# Fitting an antibody to the loops of a phage tail fiber protein

How does an antibody grip a surface made mostly of loops? This site, on a phage tail fiber protein from Nocardiopsaceae, offers small polar side chains, exposed backbone, a few hydrophobic spots and opposite charges close together. A binder has to accommodate them all at once.

Here is the target: MALAADFRNRLLDGGGVGEAVTASLHTSTAEPTAGSDEVTGGSYARQAITWAAASSGSVSVAQEIAFNVPAGTTVRWVGLWDASSTWLGALKTSTDEVFESAGVARVDPATINLTNQP

And here is the starting antibody Fv: VH: EVQLVQSGAEVKKPGESLKISCKGSGYTFTKGAIGWVRQMPGKGLEWMGVIKVKKSKTRYSPSFQGQVTISADKSISTAYLQWSSLKASDTAMYYCARDMNDLDGVLVSMEYDVWGKGTTVTVSS VL: QSVLTQPPSASGTPGQRVTISCSGSSSNIERTLVYWYQQLPGTAPKLFIYRNNRRPSGVPDRFSGSKSGTSASLAISGLRSEDEADYYCAAVDSSLKAGVFGTGTKVTVL

Predicted complex (target, then binder):
């Protein structure tokens, strides 16, 4: 998880649910910073996030986020942004998602499921 | 053919009210935001604020909060900037600009891809 | 307050590379996206660089943007007389929750 610990904790408490409002996709192998290696081209665009209510020390998106991605894209990170276009950090995908052809990258509750660590 | 057409030049006296307009055409006006930018004579650009048109949500620069009102009339695809009482220091060029970021959660962005030609406001006694 | 600071001027001869710096902070350049606007004399600004380093359609590829940490840069390679203009960086400041423009740089072609 490439989120700052402070923001991660606010999400898990349910107090930060409205802070992260849009998502982006990134291709870098290293943790991205604001705007680094974001997917470009085709009909790719950032997407809105709706968070599920925090429950039992975990939080996830309420519904799948679908991104159009161009051919030749490898998705490695989901970036998070606030309402003022401020970078909040990134979540590493569980596996690199390779798009040899144009397709749809789907970020679902199983992909973004933050929990308290023992 | 996306355009923002601004109202004409204004010559006013201190204390008078003023409302200038920015009419959008060639795109769906409710999909995006209109920002307002001041440029005093011989000076740089100053961000004044923005209206996200769909829900009429506004954000002002702290320097302009309480000094101007930004609004929009969706039925005629027009955004407005208005003063209740002009000052000589309001003499400037005023631009409107479109941000086509139509995601519901985004209020402030600086991605202004279309600009009006500006409205000159002169306030003198 | 000047949130984004640029040198007041820069110059070069035709064909040279000119760079313009934009100094900000962790609350703006580092954590948000940087934009660059060209303003030709007597005209409205025009978007030249968006999202740190991308060019809109119609902007020549001799214009490029970059950022590192709290600073951003606009480079003009192969300088031409038509590039003589004022250039402004721009970003959102997360502490102000507001857009900000840089102080502006006048580019002169000698």
């Amino acid at each position: 998880m490439a989120l700052a610990a402070d923001f991660r904790n606010r999400l898990l408490d349910g107090g930060g649910v409205g802070e992260a409002v849009t998502a982006s996709l990134h291709t870098s192998t290293a943790e991205p910073t604001a705007g680094s290696d974001e997917v470009t081209g085709g009909s790719y665009a950032r997407q809105a996030i709706t968070w599920a209510a925090a429950s039992s020390g975990s939080v996830s998106v309420a519904q799948e986020i679908a991104f159009n991605v161009p051919a030749g894209t490898t998705v490695r990170w989901v970036g998070l942004w606030d309402a003022s276009s401020t970078w909040l950090g990134a979540l590493k995908t569980s596996t690199d998602e390779v798009f040899e052809s144009a397709g749809v990258a789907r970020v679902d509750p199983a992909t973004i499921n933050l929990t308290n660590q023992p | 053919e996306v355009q923002l057409v601004q109202s004409g030049a204004e010559v006013k006296k201190p204390g008078e009210s003023l409302k200038i307009s920015c009419k959008g055409s060639g795109y769906t006006f409710t999909k995006g935001a209109i920002g307002w930018v001041r440029q005093m004579p011989g000076k740089g650009l100053e961000w004044m604020g923005v209206i996200k048109v769909k829900k009429s949500k506004t954000r002002y620069s702290p320097s302009f909060q309480g000094q101007v009102t930004i609004s929009a009339d969706k039925s005629i695809s027009t955004a407005y900037l208005q003063w209740s009482s002009l000052k000589a220091s309001d003499t400037a060029m005023y631009y409107c600009a479109r941000d086509m970021n139509d995601l519901d959660g985004v209020l402030v962005s600086m991605e202004y891809d279309v600009w009006g030609k500006g409205t000159t406001v002169t306030v003198s006694s | 307050q000047s949130v984004l600071t640029q040198p007041p001027s820069a110059s070069g001869t035709p064909g040279q590379r000119v760079t313009i710096s934009c100094s900000g902070s962790s609350s703006n350049i580092e954590r948000t996206l940087v934009y660059w606007y060209q303003q030709l004399p007597g005209t409205a600004p025009k978007l030249f660089i968006y999202r740190n380093n991308r060019r809109p359609s119609g902007v020549p590829d001799r214009f490029s943007g970059s950022k590192s940490g709290t600073s951003a840069s606009l480079a003009i390679s192969g300088l031409r007389s038509e590039d003589e203009a004022d250039y402004y960086c721009a970003a959102v400041d997360s502490s102000l929750k507001a857009g900000v423009f840089g102080t502006g740089t006048k580019v002169t072609v000698l």

Every structure and outcome here is computed from models of the complex, not measured. Numbering is sequential along each chain. Binder residues are labelled heavy or light, and the others belong to the target. Each variant is built on, and compared with, the best design so far, the template.

## 1. Heavy G105V + light R51H

Heavy Gly105, in CDR-H3, grazes Val21 and Ala83. Light Arg51, in CDR-L2, sits near the like charge of Arg46.

Predicted affinity is higher, and this variant becomes the template. Heavy Val105 packs against Val21, light His51 only brushes Arg46, and heavy Leu103 loses contact with Thr22. Added hydrophobic contact or eased repulsion could be responsible.

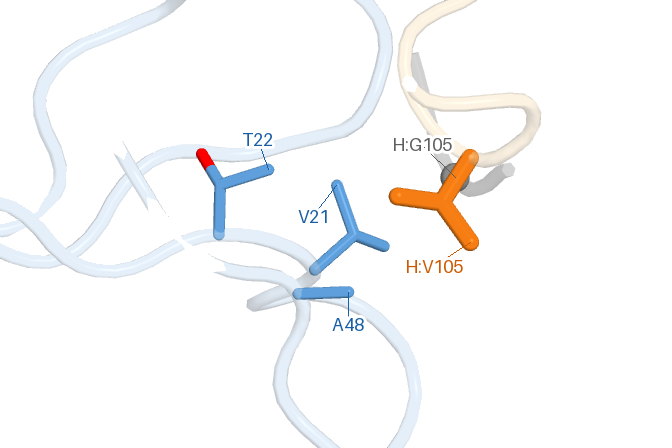
Heavy G105V near Val21, Thr22 and Ala48, with the old side chain gray, the new one orange and target residues blue. Throughout, dashed lines are the polar contacts of just the one model drawn; a bond that most other predictions lack is treated as absent in the text.

## 2. Light L33E

Light Leu33, in CDR-L1, rests against Trp81.

Predicted affinity increases, so we keep the swap. Light Glu33 still touches Trp81, adds Gly35 and forms a salt bridge with Arg46. That pairing probably outweighs the cost of lying near the negative Glu38.

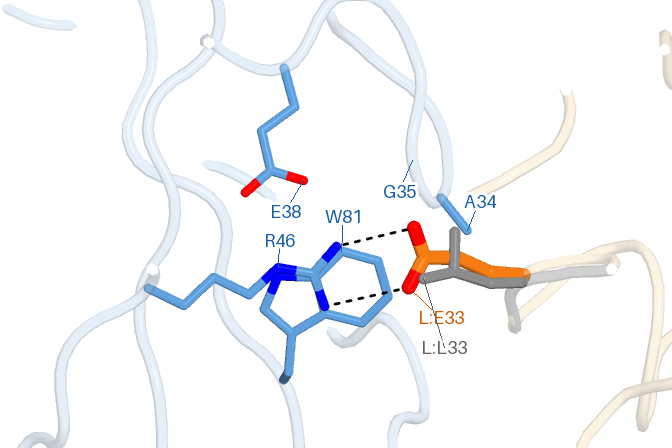
Light L33E among Ala34, Gly35, Glu38, Arg46 and Trp81.

## 3. Light E30T + H51R

Light Glu30, in CDR-L1, skims Ala34, while light His51 makes glancing contact with Glu38 and Arg46.

Predicted binding is improved, and both swaps enter the template. Light Thr30 remains peripheral, the restored light Arg51 packs against Arg46, and light Arg54 gains a salt bridge to Glu38. Perhaps light Glu33 now offsets the repulsion between the arginines, but we cannot credit either swap alone.

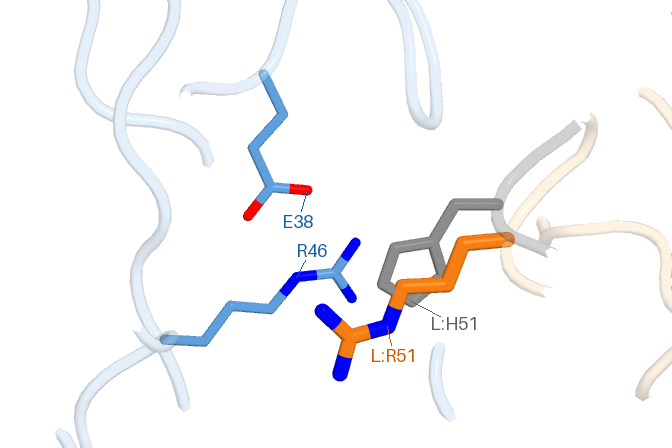
Light H51R beside Glu38 and Arg46.

## 4. Heavy V106W + light K97Y

Heavy Val106 grazes Thr22, Ala83 and Ser85. Light Lys97, in CDR-L3, just reaches Asp82 and Ser84.

Predicted affinity falls sharply, and the template stays. Heavy Trp106 makes little contact, while light Tyr97 presses on Ala83 and Ser84. Heavy Leu107 loses its backbone hydrogen bond to Ala83, and light Lys67, in the framework, loses its bond to Ala34. The added bulk may push the loops out of register.

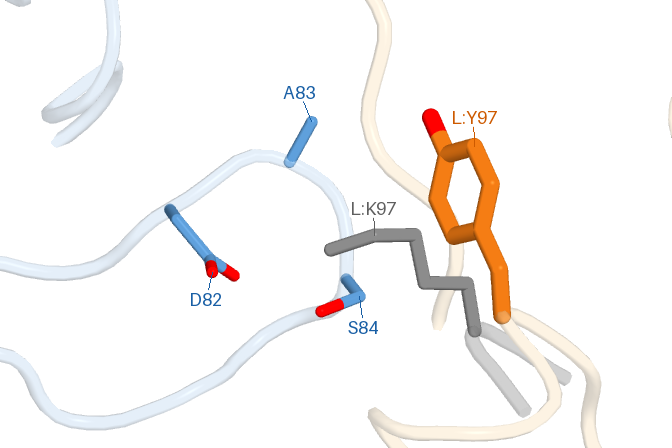
Light K97Y next to Asp82, Ala83 and Ser84.

## 5. Light T30V + V92T

Light Thr30 brushes Ala34, and light Val92, in CDR-L3, packs against Ser84.

Predicted binding is essentially unchanged, so neither swap is kept. Light Val30 stays marginal, light Thr92 hydrogen-bonds to the Ser84 backbone, and light Arg51 stops packing on Arg46. Valine and threonine have similar shapes, which may explain the tolerance.

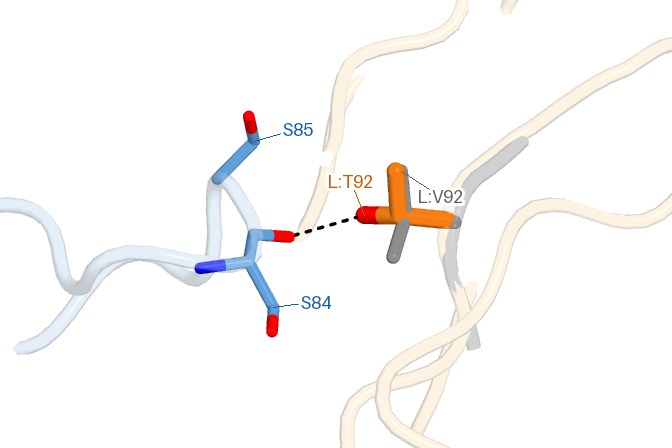
Light V92T beside Ser84 and Ser85.

## 6. Heavy L103G

Heavy Leu103, in CDR-H3, lies against Gln47.

This swap is predicted to diminish binding, and we leave it behind. Heavy Gly103 makes no lasting contact, and the light Arg51 packing and light Lys67 bond disappear. Removing the side chain probably costs contact and loosens the loop.

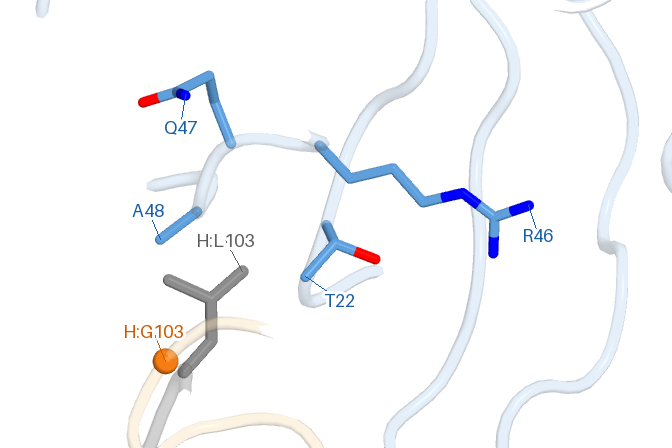
Heavy L103G near Thr22, Arg46, Gln47 and Ala48.

## 7. Heavy L103I + L107F

Heavy Leu103 touches Gln47, and heavy Leu107 forms a backbone-to-backbone hydrogen bond with Ala83.

Predicted affinity is much lower, so the template holds. Heavy Ile103 packs on Thr22 and Arg46 instead, and heavy Phe107 keeps the backbone bond. The same light Arg51 and light Lys67 contacts go. Both swaps preserve hydrophobicity, so shape may be the trouble.

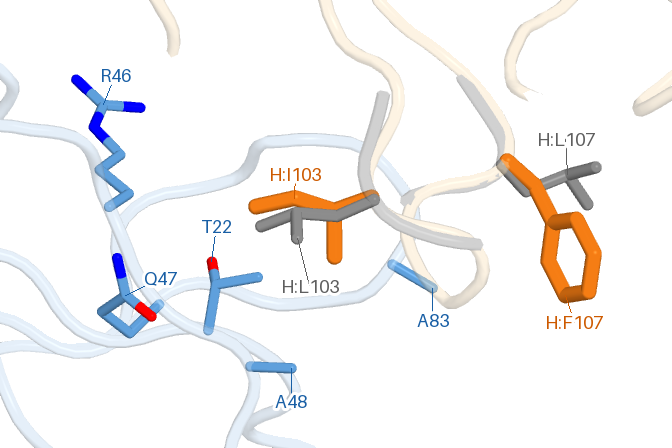
Heavy L103I + L107F with Thr22, Arg46, Gln47, Ala48 and Ala83.

## 8. Light R31V

Light Arg31, in CDR-L1, packs against Thr86 and pairs its backbone with that of Trp87.

Predicted affinity is about the same, and the template remains. Light Val31 preserves both contacts, suggesting that the charge matters little here. Light Arg51 again stops packing on Arg46, so that loss alone seems a poor explanation for the declines elsewhere.

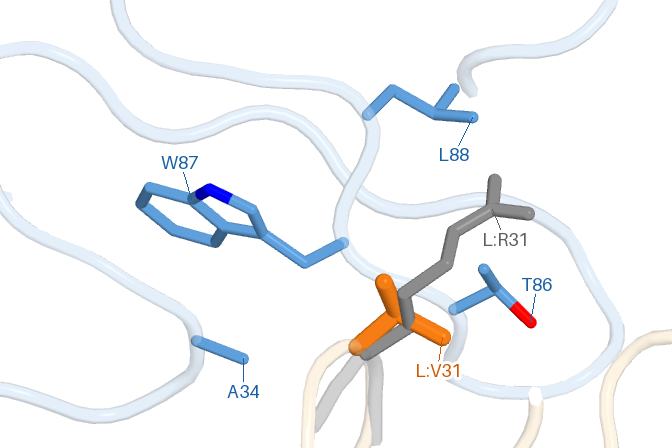
Light R31V near Ala34, Thr86, Trp87 and Leu88.

## 9. Light R51Y

Light Arg51 lies against Arg46, positive beside positive.

Predicted binding is greatly reduced, and the swap is dropped. Light Tyr51 still packs on Arg46, but light Asn52 loses its hydrogen bond to the Ala34 backbone and light Arg54 loses its salt bridge. Since histidine appeared in an improved variant, the large ring may be more at fault than the missing charge.

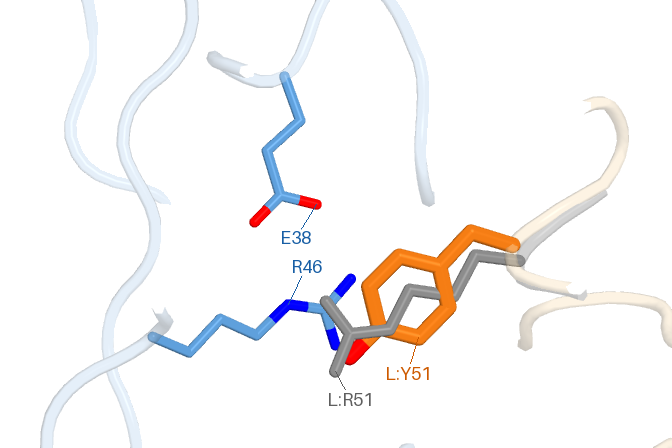
Light R51Y beside Glu38 and Arg46.

## 10. Heavy L107G + light E33D

Heavy Leu107 bonds to the Ala83 backbone. Light Glu33 touches Gly35 and Trp81 and pairs with Arg46.

Predicted affinity decreases steeply, and we keep the template. The model finds no reliable binding arrangement, so there are no contacts to interpret. Aspartate may be too short for the salt bridge, or glycine may leave CDR-H3 too flexible.

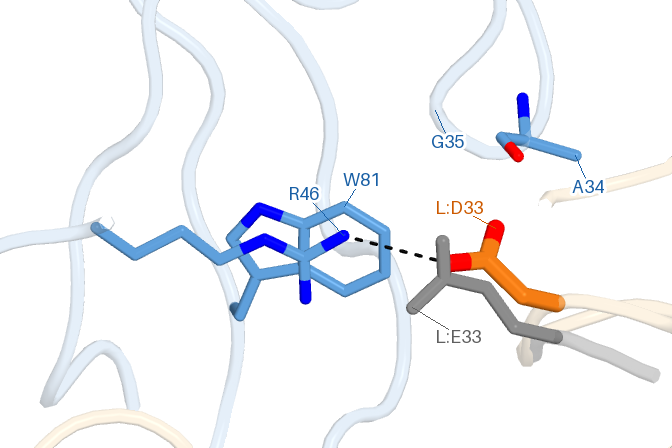
Light E33D with Ala34, Gly35, Arg46 and Trp81.

## 11. Light E33Y + S94T

Light Glu33 supplies the salt bridge to Arg46, and light Ser94, in CDR-L3, rests on Thr86.

The pair is predicted to diminish binding severely and is discarded. Again, the binder cannot be placed with confidence. Tyrosine removes the charge and adds bulk, a plausible cause, though the threonine could contribute.

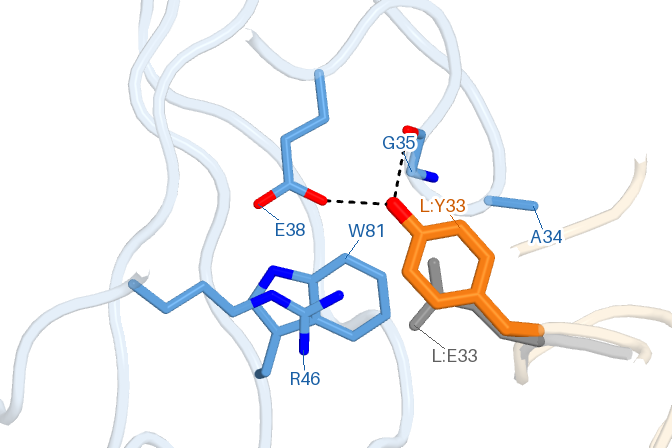
Light E33Y among Ala34, Gly35, Glu38, Arg46 and Trp81.

## 12. Light R51G + N52G

Light Arg51 packs on Arg46, and light Asn52 hydrogen-bonds to the Ala34 backbone.

Predicted affinity is far lower, leaving the template in place. Neither glycine holds a steady contact. Light Arg31 gains a bond to the Trp87 backbone, but light Glu33 leaves Trp81 and light Arg54 loses its salt bridge. The stripped CDR-L2 probably no longer supports its neighbours.

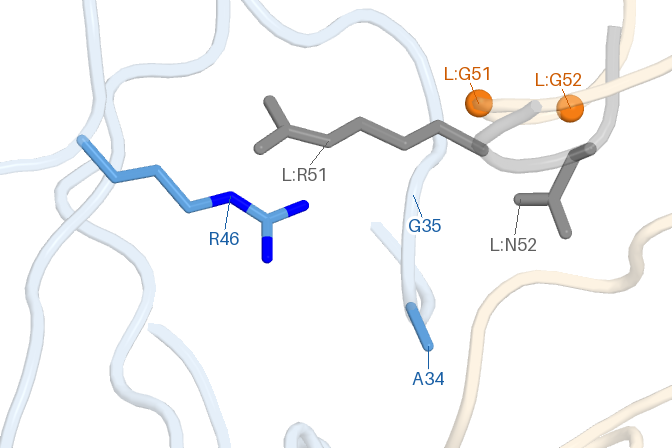
Light R51G + N52G near Ala34, Gly35 and Arg46.

## 13. Heavy L107R

Heavy Leu107 meets the target through its backbone bond to Ala83.

Predicted binding is strongly reduced, so leucine stays. Heavy Arg107 keeps the bond and even packs on Ala83, while the light Arg51 packing and light Lys67 bond vanish. These contacts hardly explain so large a drop. Leucine may help shape the loop itself.

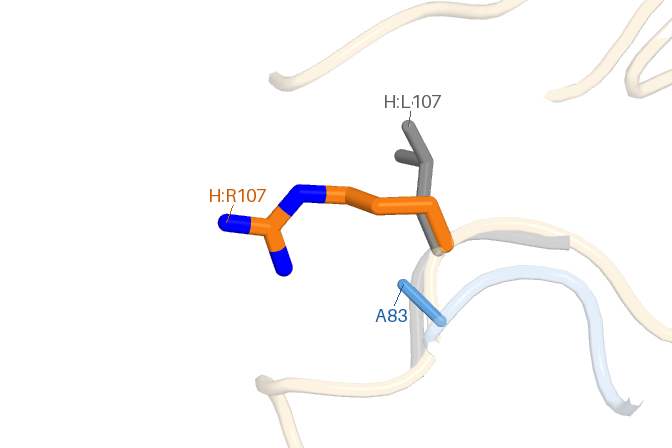
Heavy L107R beside Ala83.

## 14. Heavy L107Y + light V92N

Heavy Leu107 holds the Ala83 backbone, and light Val92 sits against Ser84.

Predicted affinity decreases markedly, and neither swap carries forward. Heavy Tyr107 keeps the bond and packs on Ala83, while light Asn92 bonds to the Ser84 backbone. Light Arg31 gains a bond to Trp87, light Arg51 trades Arg46 packing for a Glu38 salt bridge, and light Lys67 releases Ala34. Replacing heavy Leu107 is a suspect, given the previous variant, but is not isolated here.

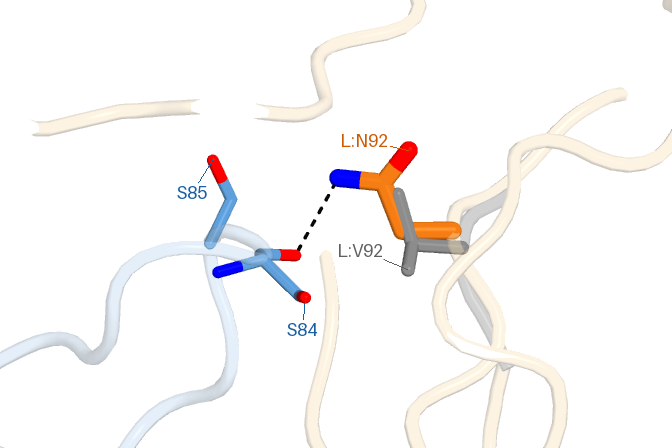
Light V92N next to Ser84 and Ser85.

## 15. Heavy V108F + light N52Y

Heavy Val108 hydrogen-bonds through its backbone to Ala83 and Ser85, and packs on Ser84. Light Asn52 bonds to Ala34.

Predicted affinity is substantially lower, and the template stands. Heavy Phe108 retains those contacts, but light Tyr52 gives up its bond and rests on Ser36. Light Arg51 again trades Arg46 for Glu38, while light Val92 and light Ser94 lose their packing. The rings may pry CDR-L3 away.

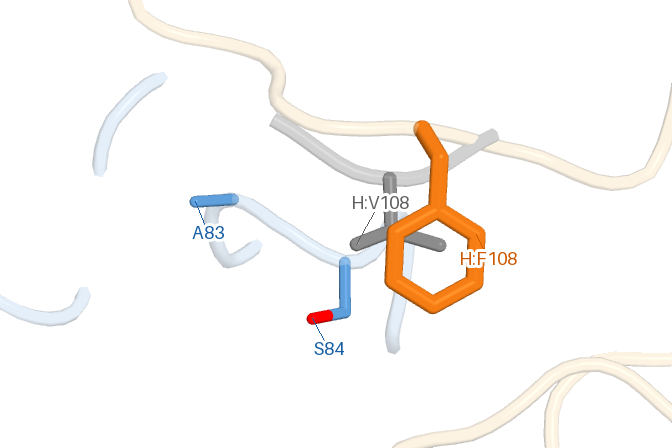
Heavy V108F beside Ala83 and Ser84.

## What this target wants

The best design is variant 3, carrying heavy G105V and light E30T + L33E. Its predicted affinity is far higher than at the start, and its interface is modelled with confidence.

Its sequence is: VH: EVQLVQSGAEVKKPGESLKISCKGSGYTFTKGAIGWVRQMPGKGLEWMGVIKVKKSKTRYSPSFQGQVTISADKSISTAYLQWSSLKASDTAMYYCARDMNDLDVVLVSMEYDVWGKGTTVTVSS VL: QSVLTQPPSASGTPGQRVTISCSGSSSNITRTEVYWYQQLPGTAPKLFIYRNNRRPSGVPDRFSGSKSGTSASLAISGLRSEDEADYYCAAVDSSLKAGVFGTGTKVTVL

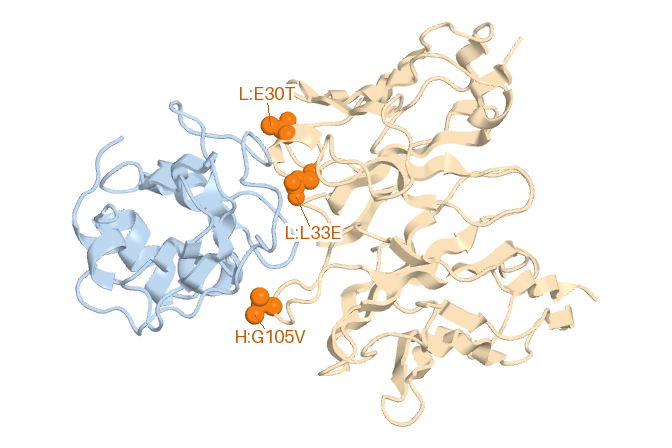
The final complex, with the target pale blue, the binder pale orange and side chains changed from the start as orange spheres.

The predictions favor backbone pairing along the target's Ala83 to Trp87 loop, supplied by heavy Leu107, heavy Val108 and light position 31, where arginine or valine serves. Compact side chains at light 32, 92 and 94 pack alongside. In CDR-H3, they favor aliphatic residues: leucine at heavy 103 and 107 and, less certainly, valine at heavy 105.

At the charged patch, they favor light Glu33 facing Arg46 and light Arg54 facing Glu38, with light Arg51 retained and light Asn52 bonding to Ala34. They argue against glycine at contact positions, replacing heavy Leu107, and introducing large aromatic rings, although most of those rings were tried alongside another swap.